An isoleucine on a beta strand sits at the center of this site, with acidic residues to one side and a largely hydrophobic helix face to the other. The target is a putative RNase H-like HicB family nuclease from bacteria, and the binder is a nanobody. All structures and binding effects here are model predictions, and experiments might show something different.

Target sequence: MRKHKFKVILEQDENDGGYTVTVPALPGCITEGDTIQEALENAQEAIRGYLEALQIQGRPLPEKDIQLFYGEVEVSL

Starting nanobody: QVQLVESGGGLVQPGGSLRLSCAASGFAFSKKMMTWVRQAPGKGPEWIATILRGGSKYYDDSTKGRFTISRDNAKNTLYLQMTSLKPEDTALYYCAKARYLFAWGGIVSIAYRGPGTQVTVSS

The two are predicted to dock like this:
């Protein structure tokens, strides 16, 4: 059985400490969790559901994940 | 226990406006993404809009620009402001606590939903 890896982005809510999860290779795939572990578990379920929905609709699955880079820029106001 | 109770539906003329409310209890409302779904007779459920715990909003293309989702975490209440209503908006509208959302396809995984409030748009 083949394993598929997908990069995820977790955005922490400053006030309540929870996370919103997006999946760059799967546009529109969104979930959440109260901890990093819960967010990642929920992302796994959401990604599997997303891929299954594409297959049922006869739509192509992503062949490759997206290359992502992290960067910082300084701005003066 | 989780409860979601919708209100604010009714009969309205085309071009009219309604504001739907959803009172939530039994869970940490402010920490959950919440969604509106509608279902017309003889059709499957249709995702309308979702609002995330941080306030980001996602809309189905068919109602974007006419419907606005919002939340009041202090009152544990979810809202849907509907404007420029059309006969094809006639449906049972329910709020739901979502597990995840596929915004491109209007697919939402629902953990719990309320009984709904009827919106009828007719001359």
């Amino acid at each position: 059985m083949r394993k598929h890896k997908f990069k995820v982005i977790l955005e922490q809510d400053e006030n309540d400490g929870g996370y919103t999860v997006t999946v760059p290779a799967l546009p529109g795939c969104i979930t959440e969790g109260d901890t990093i572990q819960e967010a990642l578990e929920n992302a796994q379920e959401a990604i599997r559901g997303y891929l299954e929905a594409l297959q049922i609709q006869g739509r192509p699955l992503p062949e490759k994940d997206i290359q992502l880079f992290y960067g910082e820029v300084e701005v003066s106001l | 226990q989780v409860q979601l109770v919708e209100s604010g539906g009714g009969l309205v003329q085309p071009g009219g406006s309604l504001r739907l409310s959803c009172a939530a209890s039994g869970f940490a409302f402010s920490k959950k993404m919440m969604t509106w779904v509608r279902q017309a007779p003889g059709k499957g459920p249709e995702w309308i809009a979702t609002i995330l715990r941080g306030g980001s909003k996602y809309y189905d293309d068919s109602t974007k620009g006419r419907f606005t989702i919002s939340r009041d975490n202090a009152k544990n209440t979810l809202y849907l402001q509907m404007t420029s209503l059309k006969p094809e908006d006639t449906a049972l509208y329910y709020c739901a606590k979502a597990r995840y959302l596929f915004a491109w396809g209007g697919i939402v995984s629902i953990a719990y939903r309320g009984p709904g409030t009827q919106v009828t748009v007719s001359s």

Numbering runs sequentially along each chain and follows no antibody scheme. At the start, the binder's CDR3 forms backbone hydrogen bonds with target Gly28, Ile30 and Thr31 and reaches the helix around Tyr50, while CDR1 and CDR2 meet target Asp16, Glu32 and Asp34. Each candidate makes one change to the parent sequence, meaning the best design so far.

## Arg53 to Trp

Changing Arg53 to Trp in CDR2 makes the nanobody less likely to bind, by the model. The arginine forms salt bridges with target Asp16 and Asp34, rests against Gly18 and hydrogen bonds to the Gly33 backbone. The candidate has no reliable pose, so a poor fit of the bulky ring is only an inference. Arg53 stays.

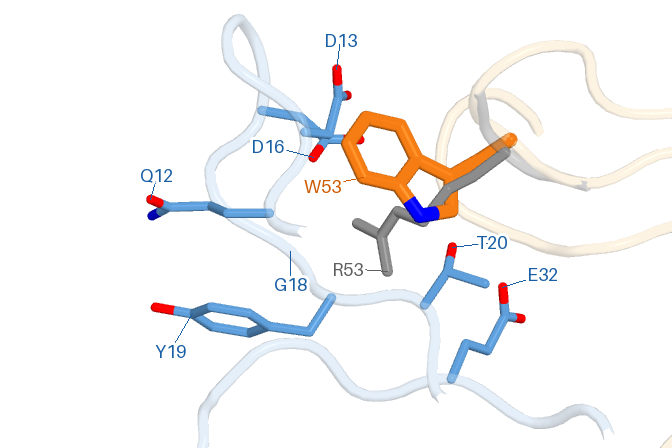
Arg53 to Trp, laid onto the parent's pose, with the old side chain gray, the new one orange and target residues, including Asp13, Asp16 and Glu32, blue. Only one of the repeated predictions is pictured each time, with dashes for its possible hydrogen bonds; the text counts only contacts that most of the models share.

## Leu101 to Thr

With Leu101 changed to Thr in CDR3, predicted binding is about the same. The leucine pairs with target Ile30 backbone to backbone, a bond that threonine could in principle also make. The model cannot place this candidate with confidence, and the parent sequence keeps Leu101.

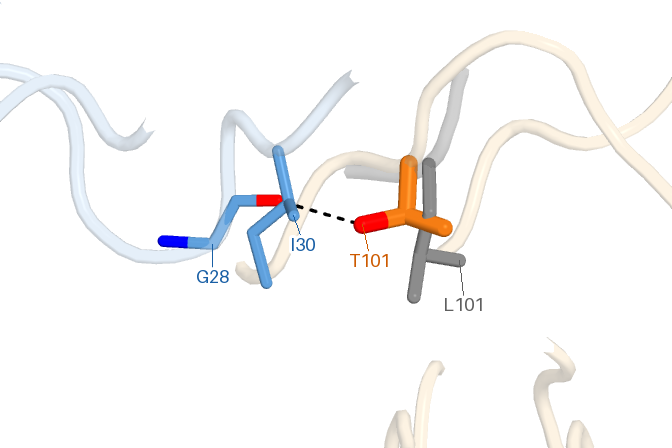
Leu101 to Thr beside target Gly28 and Ile30.

## Ala103 to Ser

Ala103 to Ser, also in CDR3, gives a candidate the model finds more likely to bind. Both residues make the same backbone hydrogen bond with target Gly28. A small hydroxyl may suit this spot beside a target loop, but no new contact explains the gain. Ser103 is carried forward.

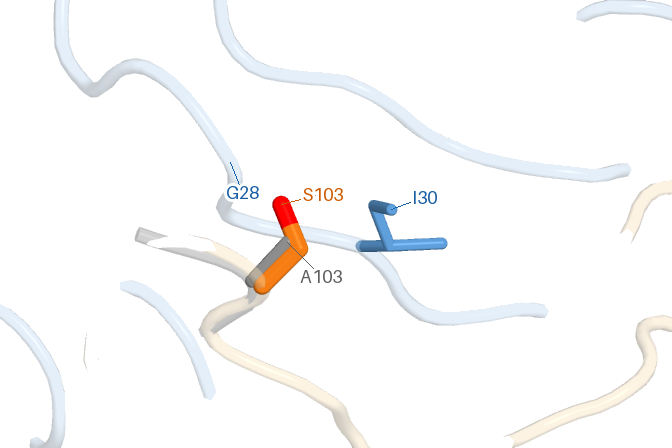
Ala103 to Ser near target Gly28 and Ile30.

## Leu52 to Trp

The model rates Leu52 to Trp far less likely to bind. This CDR2 leucine lies against target Ile30, a natural match of aliphatic side chains. The much larger indole may crowd that contact, though there is no dependable pose to show it. Leu52 remains.

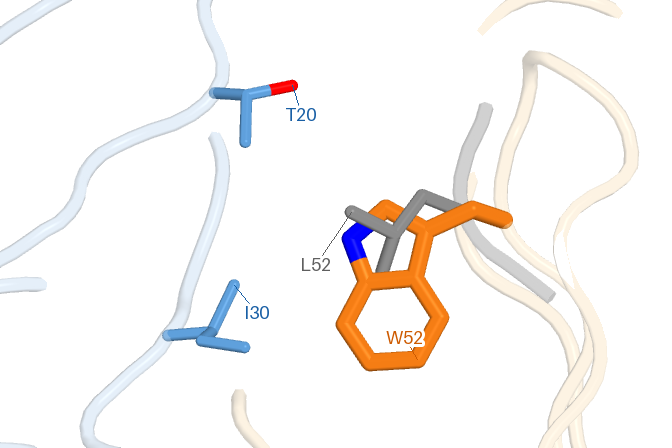
Leu52 to Trp with target Thr20 and Ile30.

## Tyr100 to His

Changing Tyr100 to His in CDR3 leaves the modelled likelihood of binding about level. Tyrosine lies across target Thr31, Glu45 and Ala46, between strand and helix. Histidine keeps those contacts, reaches target Asn42 and hydrogen bonds to Thr31 and Glu45. Either ring seems able to fill the space, and the cost of shedding water may offset the new bonds. Tyr100 is retained.

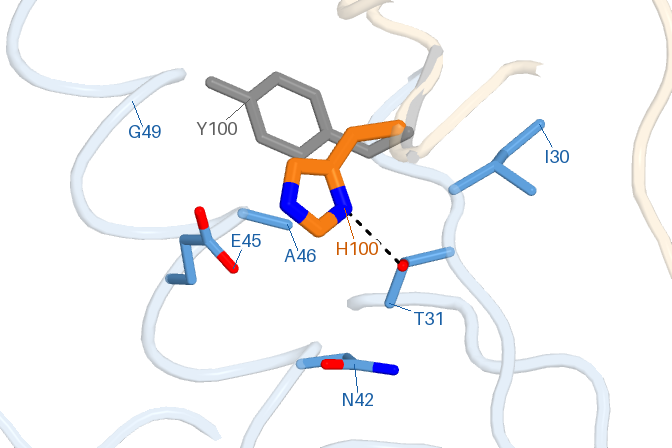
Tyr100 to His among target Thr31, Asn42, Glu45 and Ala46.

## Phe102 to Ser

Phe102 to Ser is less likely to bind, according to the model. The CDR3 phenylalanine nestles against target Cys29 on the strand and Ala46, Gly49 and Tyr50 on the helix. Serine is probably too small and polar to cover this surface, although the candidate's pose is uncertain. The change is dropped.

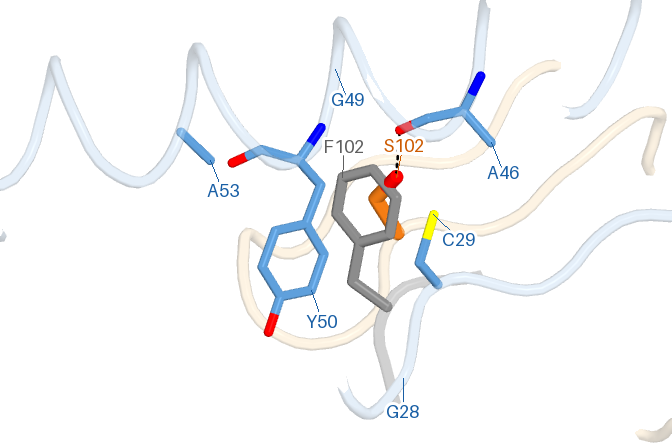
Phe102 to Ser facing target Cys29, Ala46, Gly49 and Tyr50.

## Ile107 to Tyr

Later in CDR3, Ile107 to Tyr makes little difference to predicted binding. Isoleucine only grazes target Ala53 and Gln57, and tyrosine finds no lasting partner. Binder Phe102 also loses its contact with target Ala46. The position appears peripheral, and Ile107 stays.

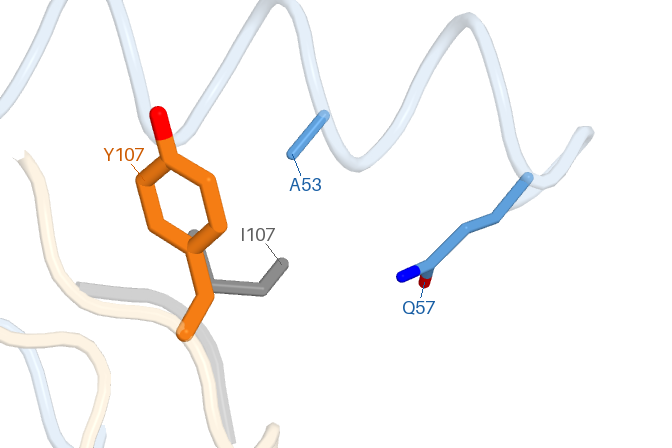
Ile107 to Tyr with target Ala53 and Gln57.

## Trp104 to Glu

When Trp104 is changed to Glu in CDR3, the nanobody becomes more likely to bind, by the model. Tryptophan hydrogen bonds to the target's Pro27 backbone and to Tyr50, and lies against Tyr50, Leu54 and Gln57. Glutamate simply rests on target Pro27. The contacts do not explain why giving up so much helps. Glu104 joins Ser103 in the parent sequence.

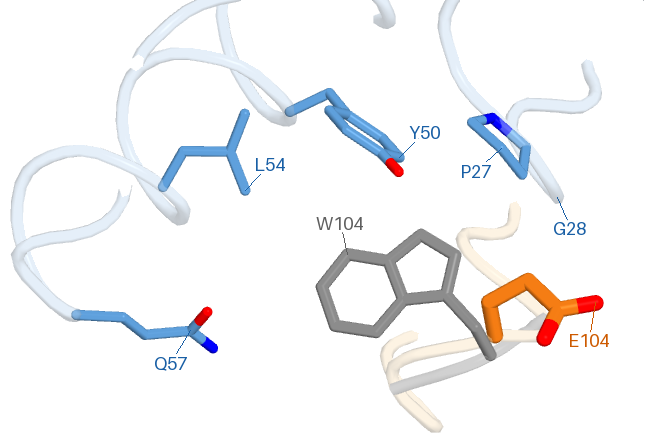
Trp104 to Glu amid target Pro27, Tyr50, Leu54 and Gln57.

## Leu101 to Tyr

Leu101 to Tyr sharply lowers the computed likelihood of binding. Both residues touch target Ile30 and hydrogen bond to its backbone. Elsewhere, binder Lys97 loses a salt bridge with target Glu32, binder Met33 and Arg53 gain contact with that glutamate, and Arg53 adds a salt bridge to target Asp13. The larger ring may shift the binder's seating, but the local contacts do not account for the drop. Leu101 is kept.

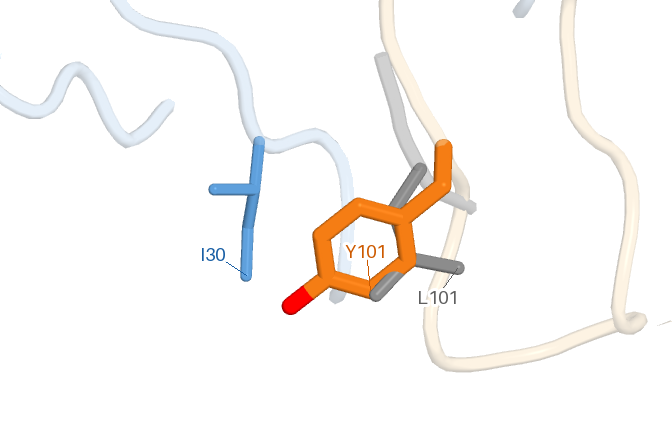
Leu101 to Tyr against target Ile30.

## Arg53 to Leu

In the model, Arg53 to Leu is about as likely to bind as the parent sequence. The salt bridges to target Asp16 and Asp34 and the bond to Gly33 give way to packing against Gly18 and Glu32. Binder Ser30 gains a hydrogen bond to target Asp16, while binder Met33 trades its backbone bond with target Glu32 for contact with Ile30 and Thr31. These adjustments may compensate, suggesting that the charge is dispensable. Arg53 stays.

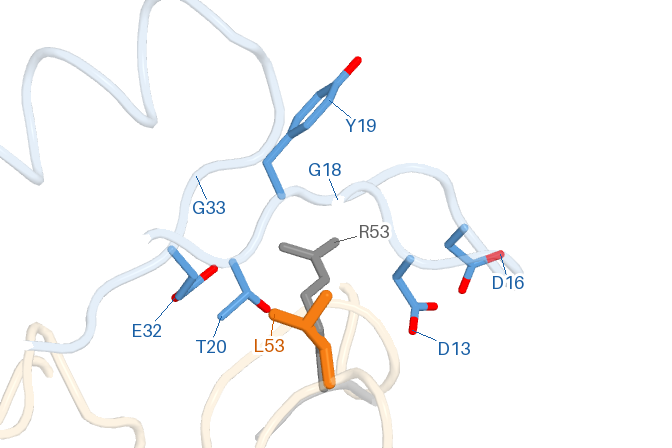
Arg53 to Leu near target Asp16, Gly18, Glu32 and Gly33.

## Arg99 to Pro

Changing Arg99 to Pro in CDR3 makes binding far less likely, by the model. Arginine makes a backbone hydrogen bond to target Thr31 and meets Glu45 through packing and a salt bridge. Proline lacks both the charge and the amide hydrogen, and it constrains the backbone. Any of these could matter, and no trustworthy pose separates them. The change is set aside.

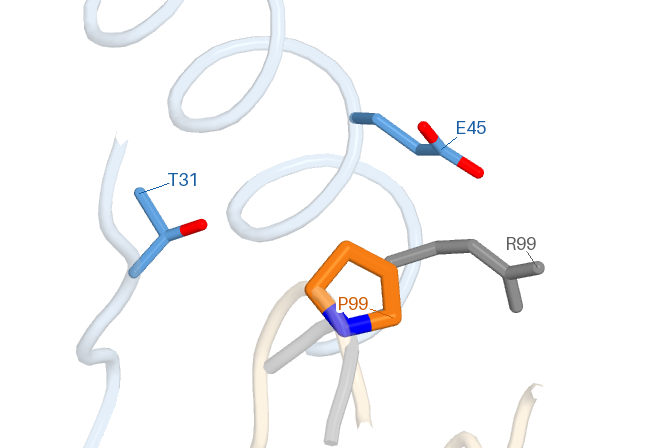
Arg99 to Pro beside target Thr31 and Glu45.

## Tyr100 to Thr

Tyr100 to Thr yields a candidate predicted to be much less likely to bind. Its pose is unresolved, but a short, branched side chain probably cannot span target Thr31, Glu45 and Ala46 as tyrosine does. Since histidine is tolerated, a flat ring seems to be what counts. Tyr100 remains.

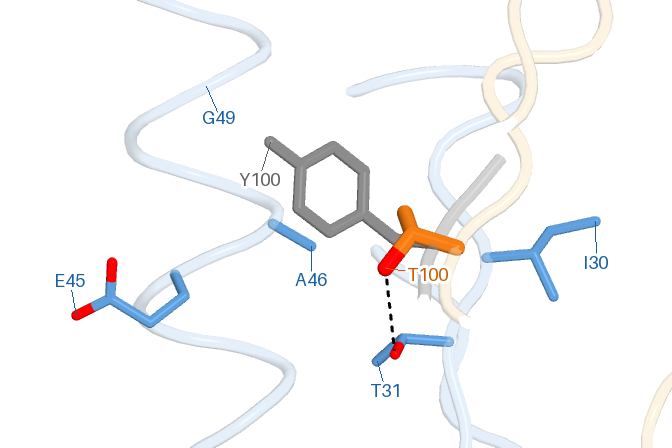
Tyr100 to Thr with target Thr31, Glu45 and Ala46.

## Gly105 to Leu

With Gly105 changed to Leu in CDR3, the nanobody is far more likely to bind, by the model. Glycine has no stable target contact, whereas leucine settles against target Tyr50 and Leu54, which binder Trp104 touches in the starting design. Covering this hydrophobic helix surface plausibly drives the gain. Binder Arg53 also adds a salt bridge with target Glu32, and binder Glu104 reaches target Gly28. Leu105 enters the parent sequence.

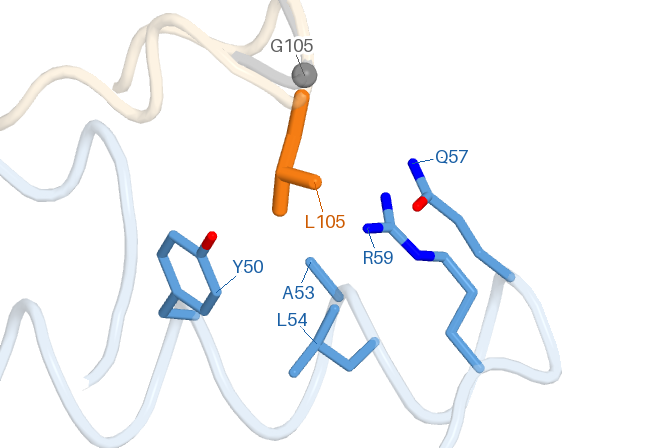
Gly105 to Leu facing target Tyr50, Ala53, Leu54 and Gln57.

## Gly54 to Asn

Predicted binding hardly moves when Gly54 is changed to Asn in CDR2. Glycine brushes target Asp13, and asparagine touches Asp13 and Thr20 just as lightly. Salt bridges from binder Lys32 to target Asp34 and from binder Arg53 to target Glu32 disappear, which suggests neither is decisive. Gly54 is retained.

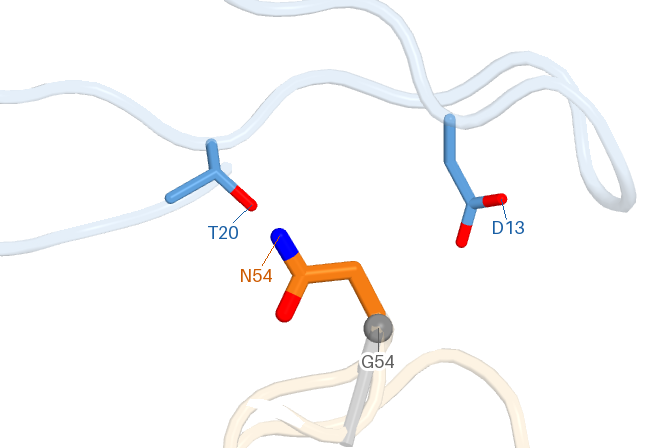
Gly54 to Asn near target Asp13 and Thr20.

## Ser103 to Pro

The model judges Ser103 to Pro less likely to bind. Proline touches target Gly28 and Ile30 but lacks serine's backbone hydrogen bond to Gly28, and binder Glu104 loses contact with that glycine too. Packing apparently does not make up for the disrupted backbone pairing. Ser103 stays.

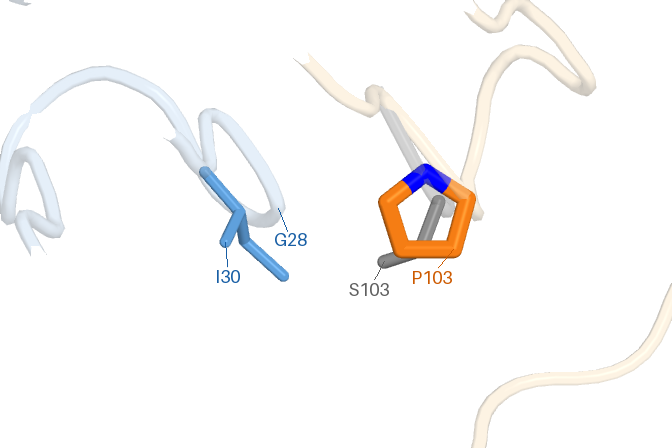
Ser103 to Pro beside target Gly28 and Ile30.

## Ser103 to Trp

Ser103 to Trp comes out roughly even with the parent sequence in predicted binding. Tryptophan preserves the backbone bond to target Gly28 and adds packing against Gly28 and Ile30. There appears to be room for a large side chain, but it brings no clear benefit and is not adopted.

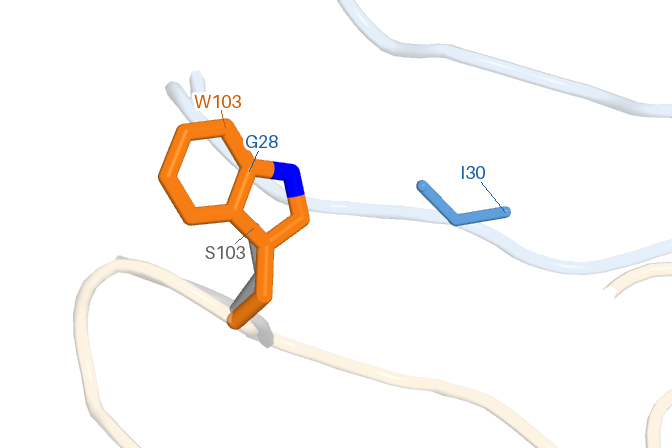
Ser103 to Trp with target Gly28 and Ile30.

## Leu101 to Ile

Changing Leu101 to Ile leaves the nanobody about as likely to bind, by the model. Both isomers touch target Ile30 and pair with its backbone. Binder Met33 gains contact with target Thr31 and Glu32, while binder Glu104 loses target Gly28. Together with the threonine and tyrosine results, this suggests that modest size matters more than exact shape. Leu101 remains.

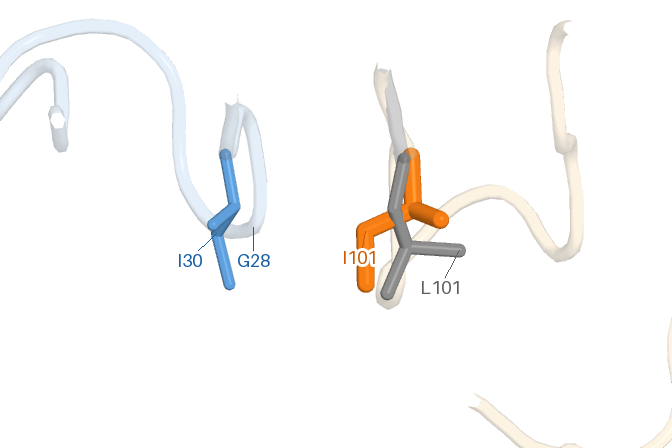
Leu101 to Ile next to target Gly28 and Ile30.

## Leu52 to Phe

Leu52 to Phe reduces the modelled likelihood of binding. The ring keeps leucine's contact with target Ile30 and reaches Thr20. However, binder Leu101 no longer packs against target Ile30, binder Lys31 leaves target Asp16, and binder Arg53 loses its salt bridge with target Glu32. As with tryptophan, the likely problem is bulk that unsettles neighboring contacts. Leu52 is kept.

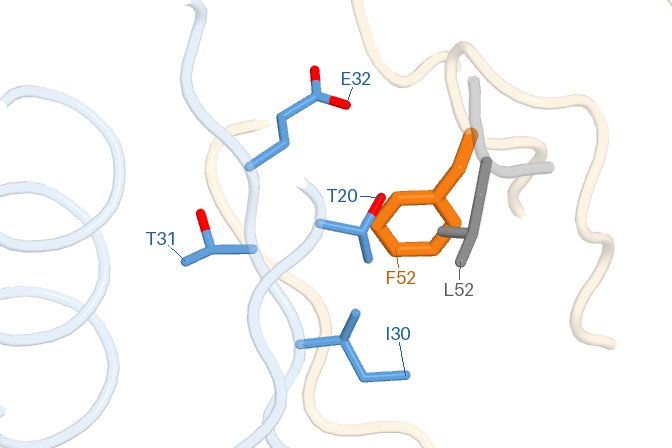
Leu52 to Phe among target Thr20, Ile30, Thr31 and Glu32.

## Ser103 to Gln

By the model, changing Ser103 to Gln makes binding less likely. Glutamine keeps the backbone bond to target Gly28 and lies against that residue, while binder Glu104 loses its contact there. That loss also occurs without penalty for Leu101 to Ile, and the larger tryptophan is tolerated at 103, so neither contacts nor size explain the result. Ser103 stays.

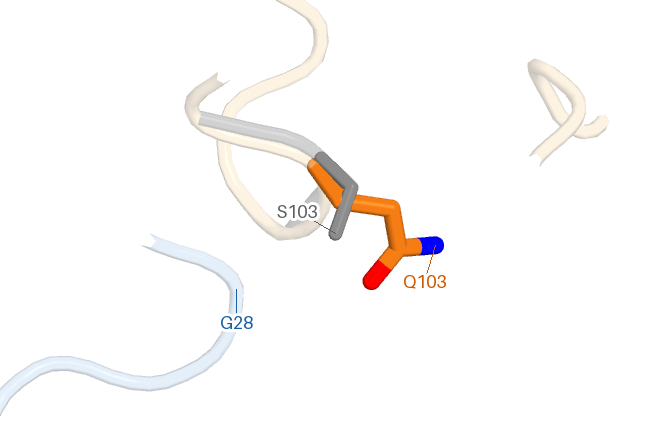
Ser103 to Gln beside target Gly28.

## What this target wants

The best design overall carries Ala103 to Ser, Trp104 to Glu and Gly105 to Leu. The model finds it far more likely to bind than the starting nanobody and predicts its interface with confidence.

Final nanobody: QVQLVESGGGLVQPGGSLRLSCAASGFAFSKKMMTWVRQAPGKGPEWIATILRGGSKYYDDSTKGRFTISRDNAKNTLYLQMTSLKPEDTALYYCAKARYLFSELGIVSIAYRGPGTQVTVSS

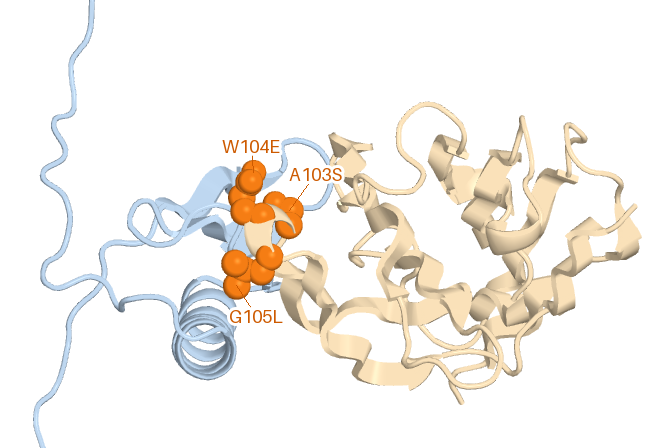
The whole final complex, with the target pale blue, the binder pale orange and the side chains that differ from the start as orange spheres.

The predictions favor a CDR3 that hydrogen bonds through the backbone at binder positions 99, 101 and 103 to target Thr31, Ile30 and Gly28, and they disfavor proline at 99 and 103. Along this stretch they prefer a ring such as Tyr or His at 100, a modest side chain such as Leu or Ile at 101, and Phe over Ser at 102. At 103, Ser and Trp fare better than Gln, for no evident reason. Further on, they favor Glu over Trp at 104 and, strongly, Leu at 105 against target Tyr50 and Leu54, though that leucine is tested only alongside Glu104.

In CDR2, the predictions favor Leu at 52 against target Ile30 and accept either Arg or Leu at 53 beside the acidic patch. The changes tried at binder positions 54 and 107 make little difference. Besides proline in the paired stretch, the choices to avoid, by the model, are aromatic bulk at binder positions 52, 53 and 101 and small polar residues in place of the rings at 100 and 102.